Designing a minibinder against a Paenibacillus Hint domain

The target is the Hedgehog/Intein (Hint) domain-containing protein from Paenibacillus, possibly one domain of a longer chain.

Target sequence: MKHWIGRHVVIERLDGGRTTVEGILKGWDPVQEKAILGPDELAIPFRAIHRIMPKTAYPVLNSIGYSVHHTIQFDNAVYFGSCVMVWRGNRLIHPKAVLASHDEETVTLTSGQRLRKDEHHFVVRSLRGNA

Starting binder: SPEDYKEVLREMIKESREYLSELRENPEEIEIRRPEIKENFFIMKGVYEEAKRRGVVSPEDKREAEEILEEYRRMLRQ

Modelled complex:
């Protein structure tokens, strides 16, 4: 998370029917369990975070899913137990999976299966807000 | 399981209708979001083809999925 400090992020929250906030990530505090967004230093408790991702040139939409590319997206998927699709090439090998852990090279599913990040594509499903 | 493929296909049909409806209401966004639209097309297409391969696509879902895929193609042809 610290390598994201100073970057513009978008946070989808669980409260209020799934609201979004965005700003420069100024703090990530695991002891106090909160993230801090600038410039107003808005504090967002970890329990309220549904998803956190870097802001892109494109607006955040309620789409059918988003590809996982960055460490923070993997961390978020693990933390929240997100439902993830696993692809290898153009073949969908797991329509529903949950990530147990990951490192620089691999993802481990809750099934125990280990998958290389350079051979697989992961999509977090973007469903409605709080289920 | 084969049922998971069917369930995901049905969820994605619903989600794609909402997504494409939003794009129709905001046509100026289509060019900005072209990479996103393309990625969502490939995801929807891939799910549909896997569900077909597993024999779990109902006639109703087939009709809806093919309509959605054609609408994606129309938007991407611009």
């Amino acid at each position: 998370m610290k390598h994201w400090i100073g970057r513009h992020v978008v946070i989808e929250r669980l409260d209020g029917g799934r609201t979004t906030v965005e700003g420069i990530l100024k703090g990530w505090d695991p002891v106090q369990e909160k993230a801090i967004l600038g410039p107003d230093e808005l504090a967002i408790p970890f329990r309220a975070i549904h998803r956190i991702m870097p802001k892109t040139a494109y607006p955040v939409l309620n789409s059918i899913g988003y590809s996982v590319h960055h460490t923070i997206q993997f961390d978020n998927a693990v933390y929240f137990g997100s439902c993830v699709m696993v692809w290898r090439g153009n073949r969908l090998i797991h329509p529903k999976a949950v990530l147990a852990s990951h490192d620089e090279e691999t993802v481990t599913l809750t099934s125990g299966q280990r998958l290389r990040k350079d051979e697989h594509h992961f999509v977090v499903r973007s469903l409605r807000g709080n289920a | 399981s084969p049922e998971d493929y069917k369930e995901v296909l049905r969820e994605m049909i619903k989600e794609s209708r909402e997504y494409l409806s939003e794009l129709r209401e905001n046509p100026e966004e289509i060019e900005i979001r072209r990479p996103e639209i393309k990625e969502n097309f490939f995801i929807m297409k891939g799910v549909y083809e896997e569900a077909k391969r597993r024999g779990v696509v109902s006639p109703e879902d087939k009709r809806e999925a093919e309509e959605i895929l054609e609408e994606y193609r129309r938007m991407l042809r611009q």

Every structure and every outcome described here was computed by a model, and none has been checked at the bench.

The first mutant combined D4N and E50N. In the starting binder, Asp4 on helix 1 rested against the target's Pro95. Glu50 on helix 2 formed a salt bridge with the target's Arg91, hydrogen-bonded to the backbone of Leu92 and lay against that residue. The mutant was inferior by the score, so the starting binder remained the current lead. Asn4 kept Pro95, and Asn50 hydrogen-bonded to the backbone of Asn90 and Leu92, but the salt bridge was gone. Losing a charge opposite Arg91 is a likely reason, though the pair was not separated.

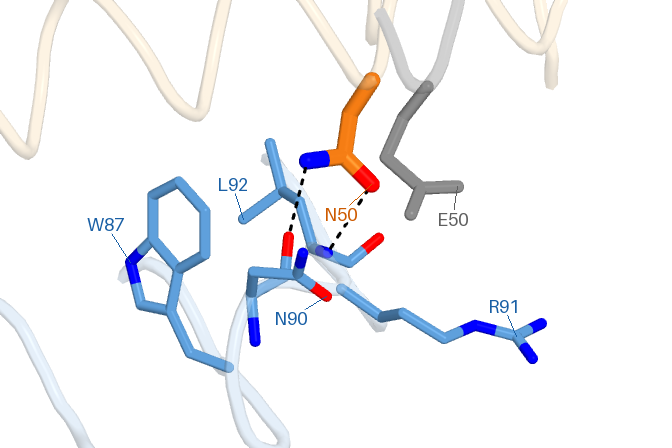
Close-up of E50N, with the old side chain in gray, the new one in orange and the target's Trp87, Asn90, Arg91 and Leu92 in blue. Only one of the repeated predictions is pictured each time, with dashes for its possible hydrogen bonds; the text follows the consensus of the predictions, so the two can differ.

Next came E15M, a single edit in the middle of helix 1. Glu15 sat against the target's Ile64 and made a salt bridge with Arg125. By the score the mutant was roughly level with the current lead, which stayed in place. Met15 kept the contact with Ile64 but could not pair with Arg125. Perhaps a greasier side chain beside Ile64 made up for the lost charge pair.

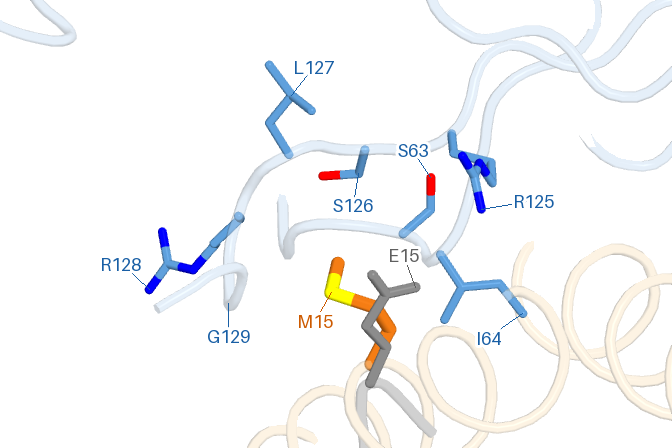
Close-up of E15M with the target's Ser63, Ile64, Arg125, Ser126, Leu127, Arg128 and Gly129.

The same glutamate was then replaced by a branched side chain, E15I, again starting from Glu15 with its Ile64 contact and Arg125 salt bridge. Little changed in predicted binding, and the lead was kept. Ile15 still touched Ile64 and, like methionine, gave up the salt bridge. The same trade of charge for greasy contact could account for it.

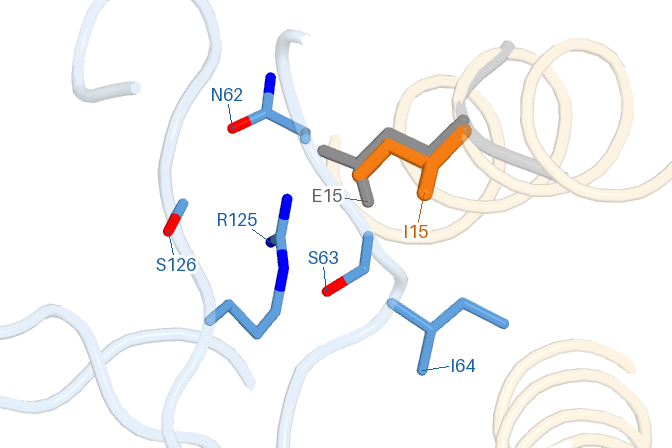
Close-up of E15I, the old binder laid onto the new pose, with the target's Asn62, Ser63, Ile64, Arg125 and Ser126.

The following mutant paired E11Q with E50R. Glu11, on helix 1, made a salt bridge with the target's Arg125, while Glu50 held Arg91 and the backbone of Leu92. This mutant was predicted to diminish binding by a wide margin, and it was dropped. The model could not place it reliably, so there are no new contacts to interpret. An arginine at 50 would bring positive charge towards Arg91, which may have contributed, but E11Q was changed at the same time.

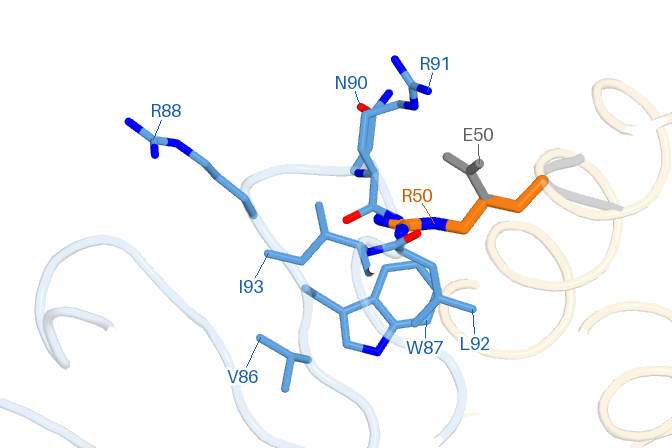
Close-up of E50R, the variant laid onto the earlier design's pose, with the target's Val86, Trp87, Arg88, Asn90, Arg91, Leu92 and Ile93.

Another pair hit the same two positions: E11Y and E50I. The residues replaced were again Glu11, bridged to Arg125, and Glu50, bridged to Arg91 and hydrogen-bonded to the Leu92 backbone. By the score it was far inferior, and the lead did not change. Once more the predicted complex was too uncertain to read. Isoleucine has no charge for Arg91 and no side-chain hydrogen bond to offer Leu92, a plausible part of the problem, although the share due to Tyr11 is unknown.

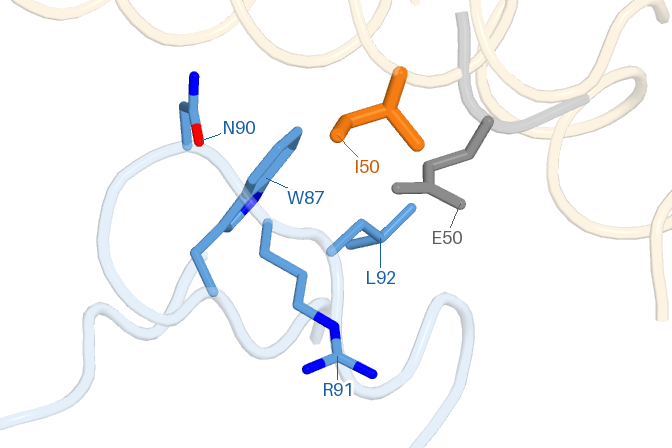
Close-up of E50I with the target's Trp87, Asn90, Arg91 and Leu92.

Three edits came together in the next mutant: E11D, N40Y and R53D. Glu11 bridged to Arg125; Asn40, on helix 2, lay against Ile64; and Arg53, near the end of helix 2, rested on the target's Arg91 despite their like charges. The mutant was inferior by the score and was set aside. Tyr40 stayed on Ile64, but Asp11 had only marginal contact with Arg125, and Asp53 only marginal contact with Arg91. Aspartate is shorter than glutamate, which may explain the weakened contact at 11; the separate effects cannot be told apart.

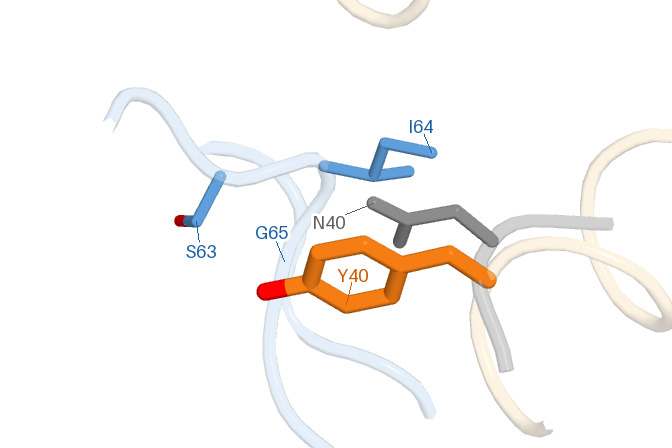
Close-up of N40Y with the target's Ser63, Ile64 and Gly65.

E39I was tested alone. Glu39, on helix 2, hydrogen-bonded to the target's Ser67. The edit was predicted to diminish binding strongly, and the lead held. Ile39 made no lasting contact with the target. Elsewhere, Tyr19 and Arg33 came away from Leu61, and Glu50 lost its hydrogen bond to the Leu92 backbone, while Ile43 gained Trp87. An aliphatic side chain cannot hydrogen-bond to Ser67, which probably matters here.

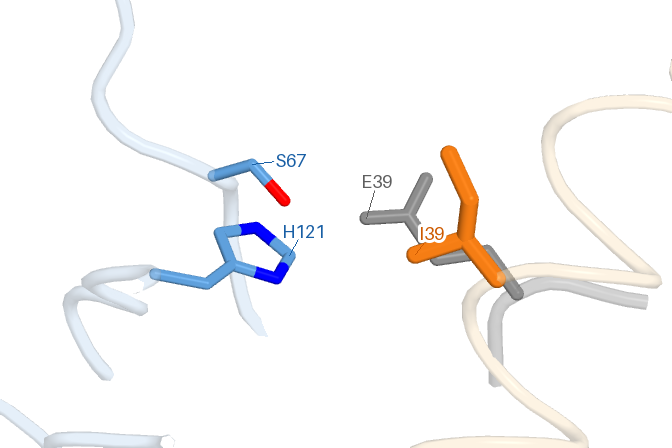
Close-up of E39I with the target's Ser67 and His121.

The next mutant carried D4S, M44R and R54A. Asp4 rested on Pro95, Met44 on helix 2 had no steady contact with the target, and Arg54 sat near the like-charged Arg91. The result was far inferior by the score, and nothing was carried forward. Ser4 kept Pro95 and Ala54 touched nothing lasting. Arg44 reached Ile64 but came close to the target's Arg125, and Met12 lost its contact with that arginine. Repulsion between Arg44 and Arg125 is one possible cause among three edits.

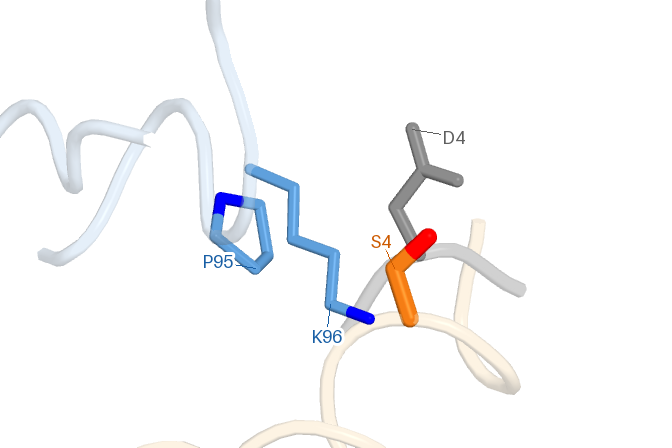
Close-up of D4S with the target's Pro95 and Lys96.

Another triple followed: E11I, E18A and N40K. Glu11 bridged to Arg125, Glu18 on helix 1 grazed Asn62, and Asn40 lay on Ile64. This mutant was predicted to boost binding and became the current lead, with all three edits carried forward. The binder shifted on the target. Ile11 now met Ala131, Ala18 only grazed Val60, and Lys40 kept Ile64 while adding a hydrogen bond to the backbone of Gly65. Glu7 took up a salt bridge with Arg125 as Glu15 gave its own up. The longer, polar Lys40 may have helped, but no single edit can be credited.

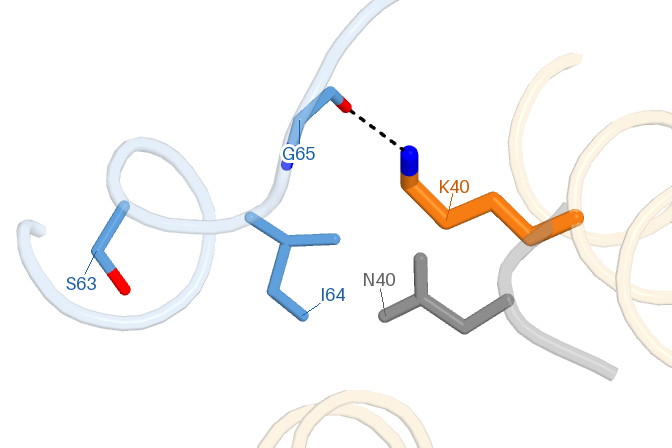
Close-up of N40K with the target's Ser63, Ile64 and Gly65.

On this new lead, Y5T and V47W were tried together. Tyr5, near the start of helix 1, hydrogen-bonded to the backbone of Leu92 and covered Leu92 and Pro95. Val47, on helix 2, sat against the target's Met85 and Trp87. Predicted binding fell sharply, and the lead was retained. No trustworthy pose emerged. Threonine is much smaller than tyrosine and would leave less surface over Leu92 and Pro95, while tryptophan is far bulkier than valine; which edit did more harm is not resolved here.

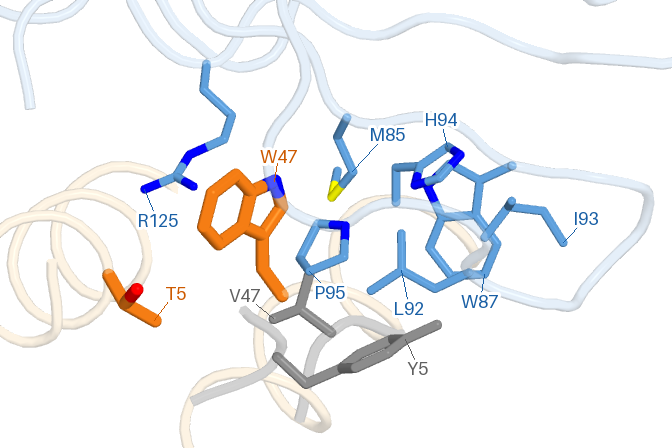
Close-up of V47W and Y5T with the target's Met85, Trp87, Leu92, Ile93, His94, Pro95 and Arg125.

D4V was made by itself. Asp4 was still resting on Pro95, close to the target's Lys96. The mutant was far inferior by the score, so Asp4 stayed. Val4 kept the Pro95 contact, but the binder moved, and Glu7 lost its salt bridges with both Lys96 and Arg125, while Ile11 lost Ala131. Removing a negative charge near Lys96 is a reasonable explanation, since the contact with Pro95 survived.

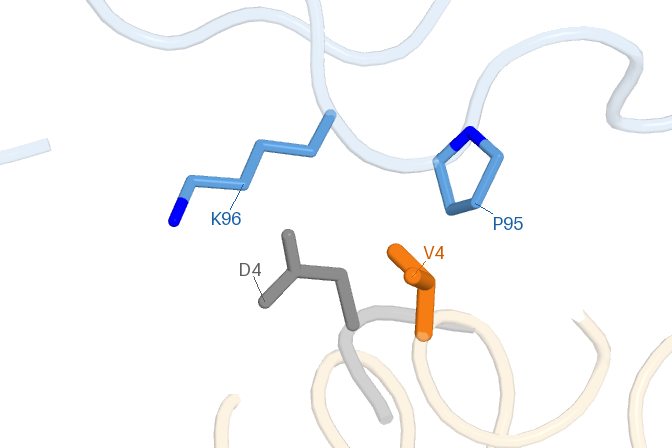
Close-up of D4V with the target's Pro95 and Lys96.

Then came a triple on helix 1: Y5A, E15M and E22Y. Tyr5 held Leu92 and Pro95, Glu15 now hydrogen-bonded to the target's Ser126, and Glu22 lay against Val60 and Leu61. The mutant was predicted to diminish binding by a large amount and was discarded. The pose was again too uncertain for contacts to be assigned. Alanine at 5 would remove the aromatic ring and its hydroxyl, a likely contributor, but this mutant alone does not isolate it.

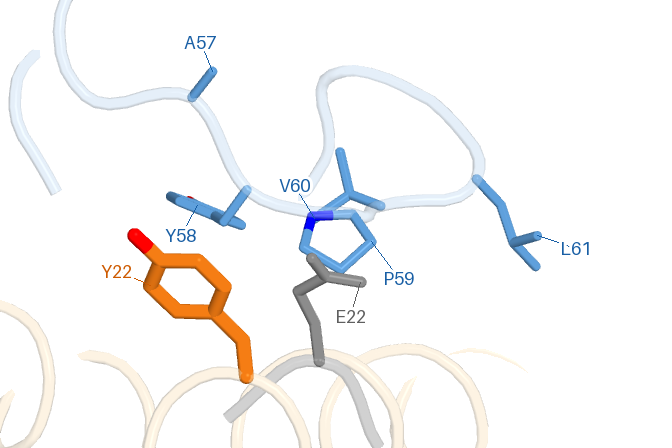
Close-up of E22Y with the target's Ala57, Tyr58, Pro59, Val60 and Leu61.

E39L returned to the position facing Ser67, where Glu39 still made its hydrogen bond. By the score this edit was much inferior, and the lead stood. Leu39 had only slight contact with Ser67 and His121. The pose shifted, Lys40 lost its hydrogen bond to the Gly65 backbone, and Ile11 left Ala131, despite new contacts from Asp4, Glu15 and Glu50. As with isoleucine, leucine cannot replace the hydrogen bond to Ser67.

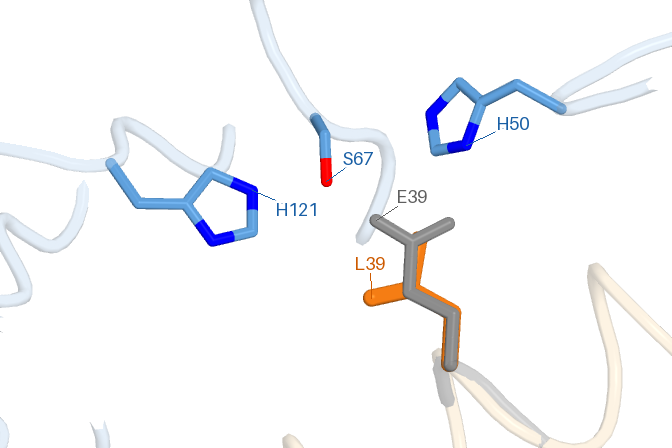
Close-up of E39L, the old binder laid onto the new pose, with the target's His50, Ser67 and His121.

The next edit, D4E, kept the charge at position 4 and lengthened the side chain. Asp4 had been resting on Pro95. The mutant was superior by the score and became the current lead. Glu4 remained on Pro95, and Glu39 gained contact with Ser67 and a hydrogen bond to His69, although Glu7 lost its salt bridge with Lys96. Keeping a negative charge near Lys96 fits the result, but the contacts do not fully explain the gain.

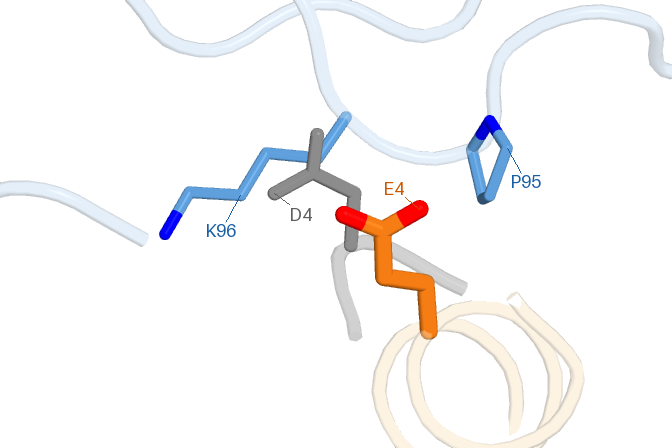
Close-up of D4E with the target's Pro95 and Lys96.

E39D and K40Q were then combined. Glu39 hydrogen-bonded to Ser67 and His69, and Lys40 lay on Ile64 with a hydrogen bond to the Gly65 backbone. Together they were predicted to boost binding, and both were carried into a new lead. Asp39 kept Ser67 but not His69, Gln40 preserved both of lysine's contacts, and Met12 lost Arg125. Nothing in these contacts accounts for the improvement; they show only that the polar links to Ser67 and Gly65 survived.

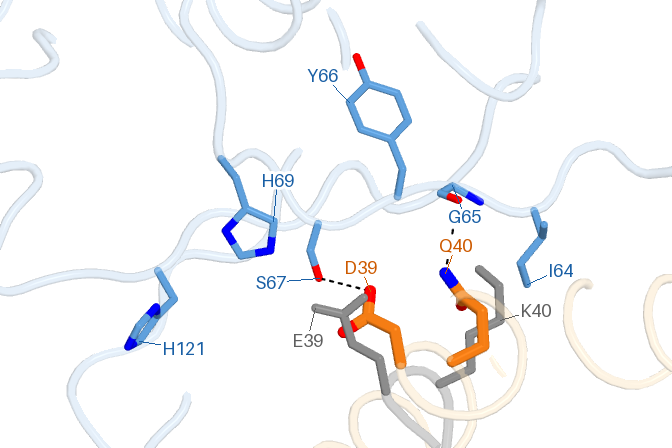
Close-up of K40Q and E39D with the target's Ile64, Gly65, Tyr66, Ser67, His69 and His121.

Y5A was next examined alone. Tyr5 hydrogen-bonded to the Leu92 backbone and covered Leu92 and Pro95. Predicted binding dropped by a wide margin, and the lead was unchanged. The model no longer gave a dependable pose. With no other edit present, the loss can be assigned to removing tyrosine, probably because alanine offers neither the ring nor the hydrogen bond.

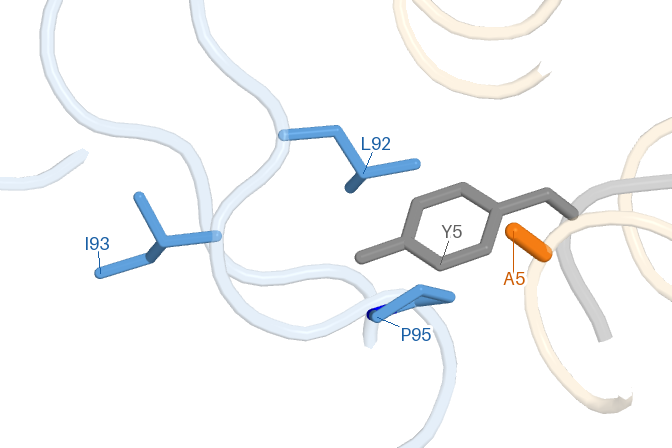
Close-up of Y5A with the target's Leu92, Ile93 and Pro95.

Finally, E4M and E36M were introduced together. Glu4 rested on Pro95, and Glu36, on helix 2, hydrogen-bonded to the target's His3. The mutant was far inferior by the score and was rejected. Met4 moved onto Lys96, Met36 lay against Gly6 and Ile64, and Glu15 lost its contacts with Ser126. The new greasy contacts did not compensate, perhaps because two acidic groups had been lost.

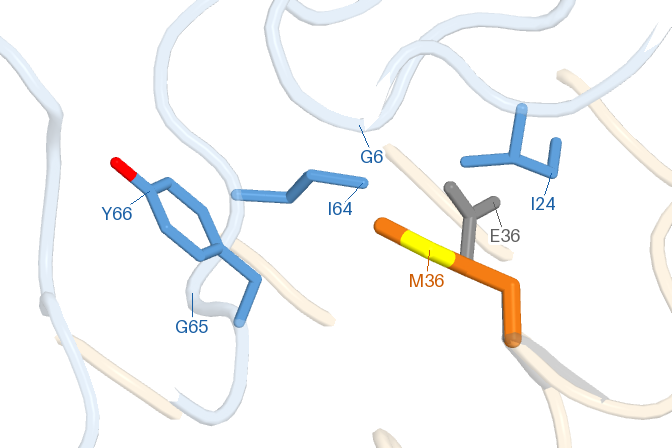
Close-up of E36M, the old binder laid onto the new pose, with the target's Gly6, Ile24, Ile64, Gly65 and Tyr66.

The overall best was therefore the mutant that introduced Asp39 and Gln40, on top of Glu4, Ile11 and Ala18. It was far superior to the starting binder by the score, with a confidently predicted interface.

Final binder: SPEEYKEVLRIMIKESRAYLSELRENPEEIEIRRPEIKDQFFIMKGVYEEAKRRGVVSPEDKREAEEILEEYRRMLRQ

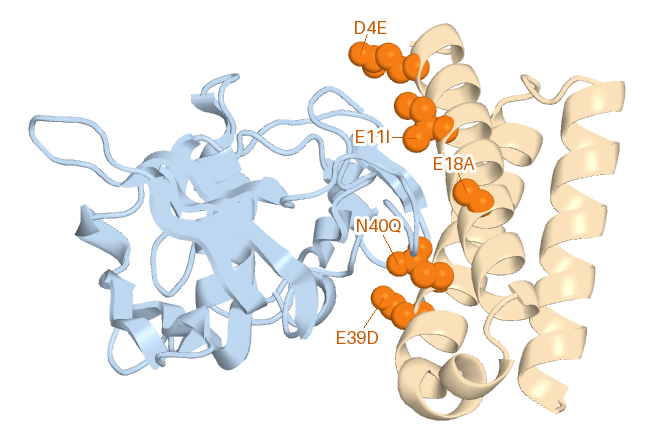
The whole final complex, with the target in pale blue, the binder in pale orange and the side chains that differ from the start as orange spheres.

For this target, the predictions favor a tyrosine at binder position 5, covering Leu92 and Pro95 and hydrogen-bonding to the Leu92 backbone; alanine alone was enough to undo the pose. They favor an acid at position 4, with glutamate ahead of aspartate, and valine a poor substitute. Position 39 wants an acid that can hydrogen-bond to Ser67, not isoleucine or leucine. At position 40, a polar side chain that reaches the Gly65 backbone while resting on Ile64 looks suitable, whether lysine or glutamine, though both arrived alongside other edits.

Other lessons are less certain. Glu50 is worth keeping opposite Arg91 and the Leu92 backbone: asparagine, arginine and isoleucine all appeared in losing mutants, but never alone. Val47 against Met85 and Trp87, and Glu36 near His3, also deserve caution, since their replacements failed only in combination. Ile11 was part of a winning triple, so a charge there seems dispensable. Position 15 tolerated methionine or isoleucine in the starting binder, but in the final one Glu15 contacts Ser63, Ser126 and Arg128, and its replacement was not retested there alone. Above all, the predictions advise against trading the polar contacts at position 39 for greasy ones, and against stripping the aromatic ring from position 5.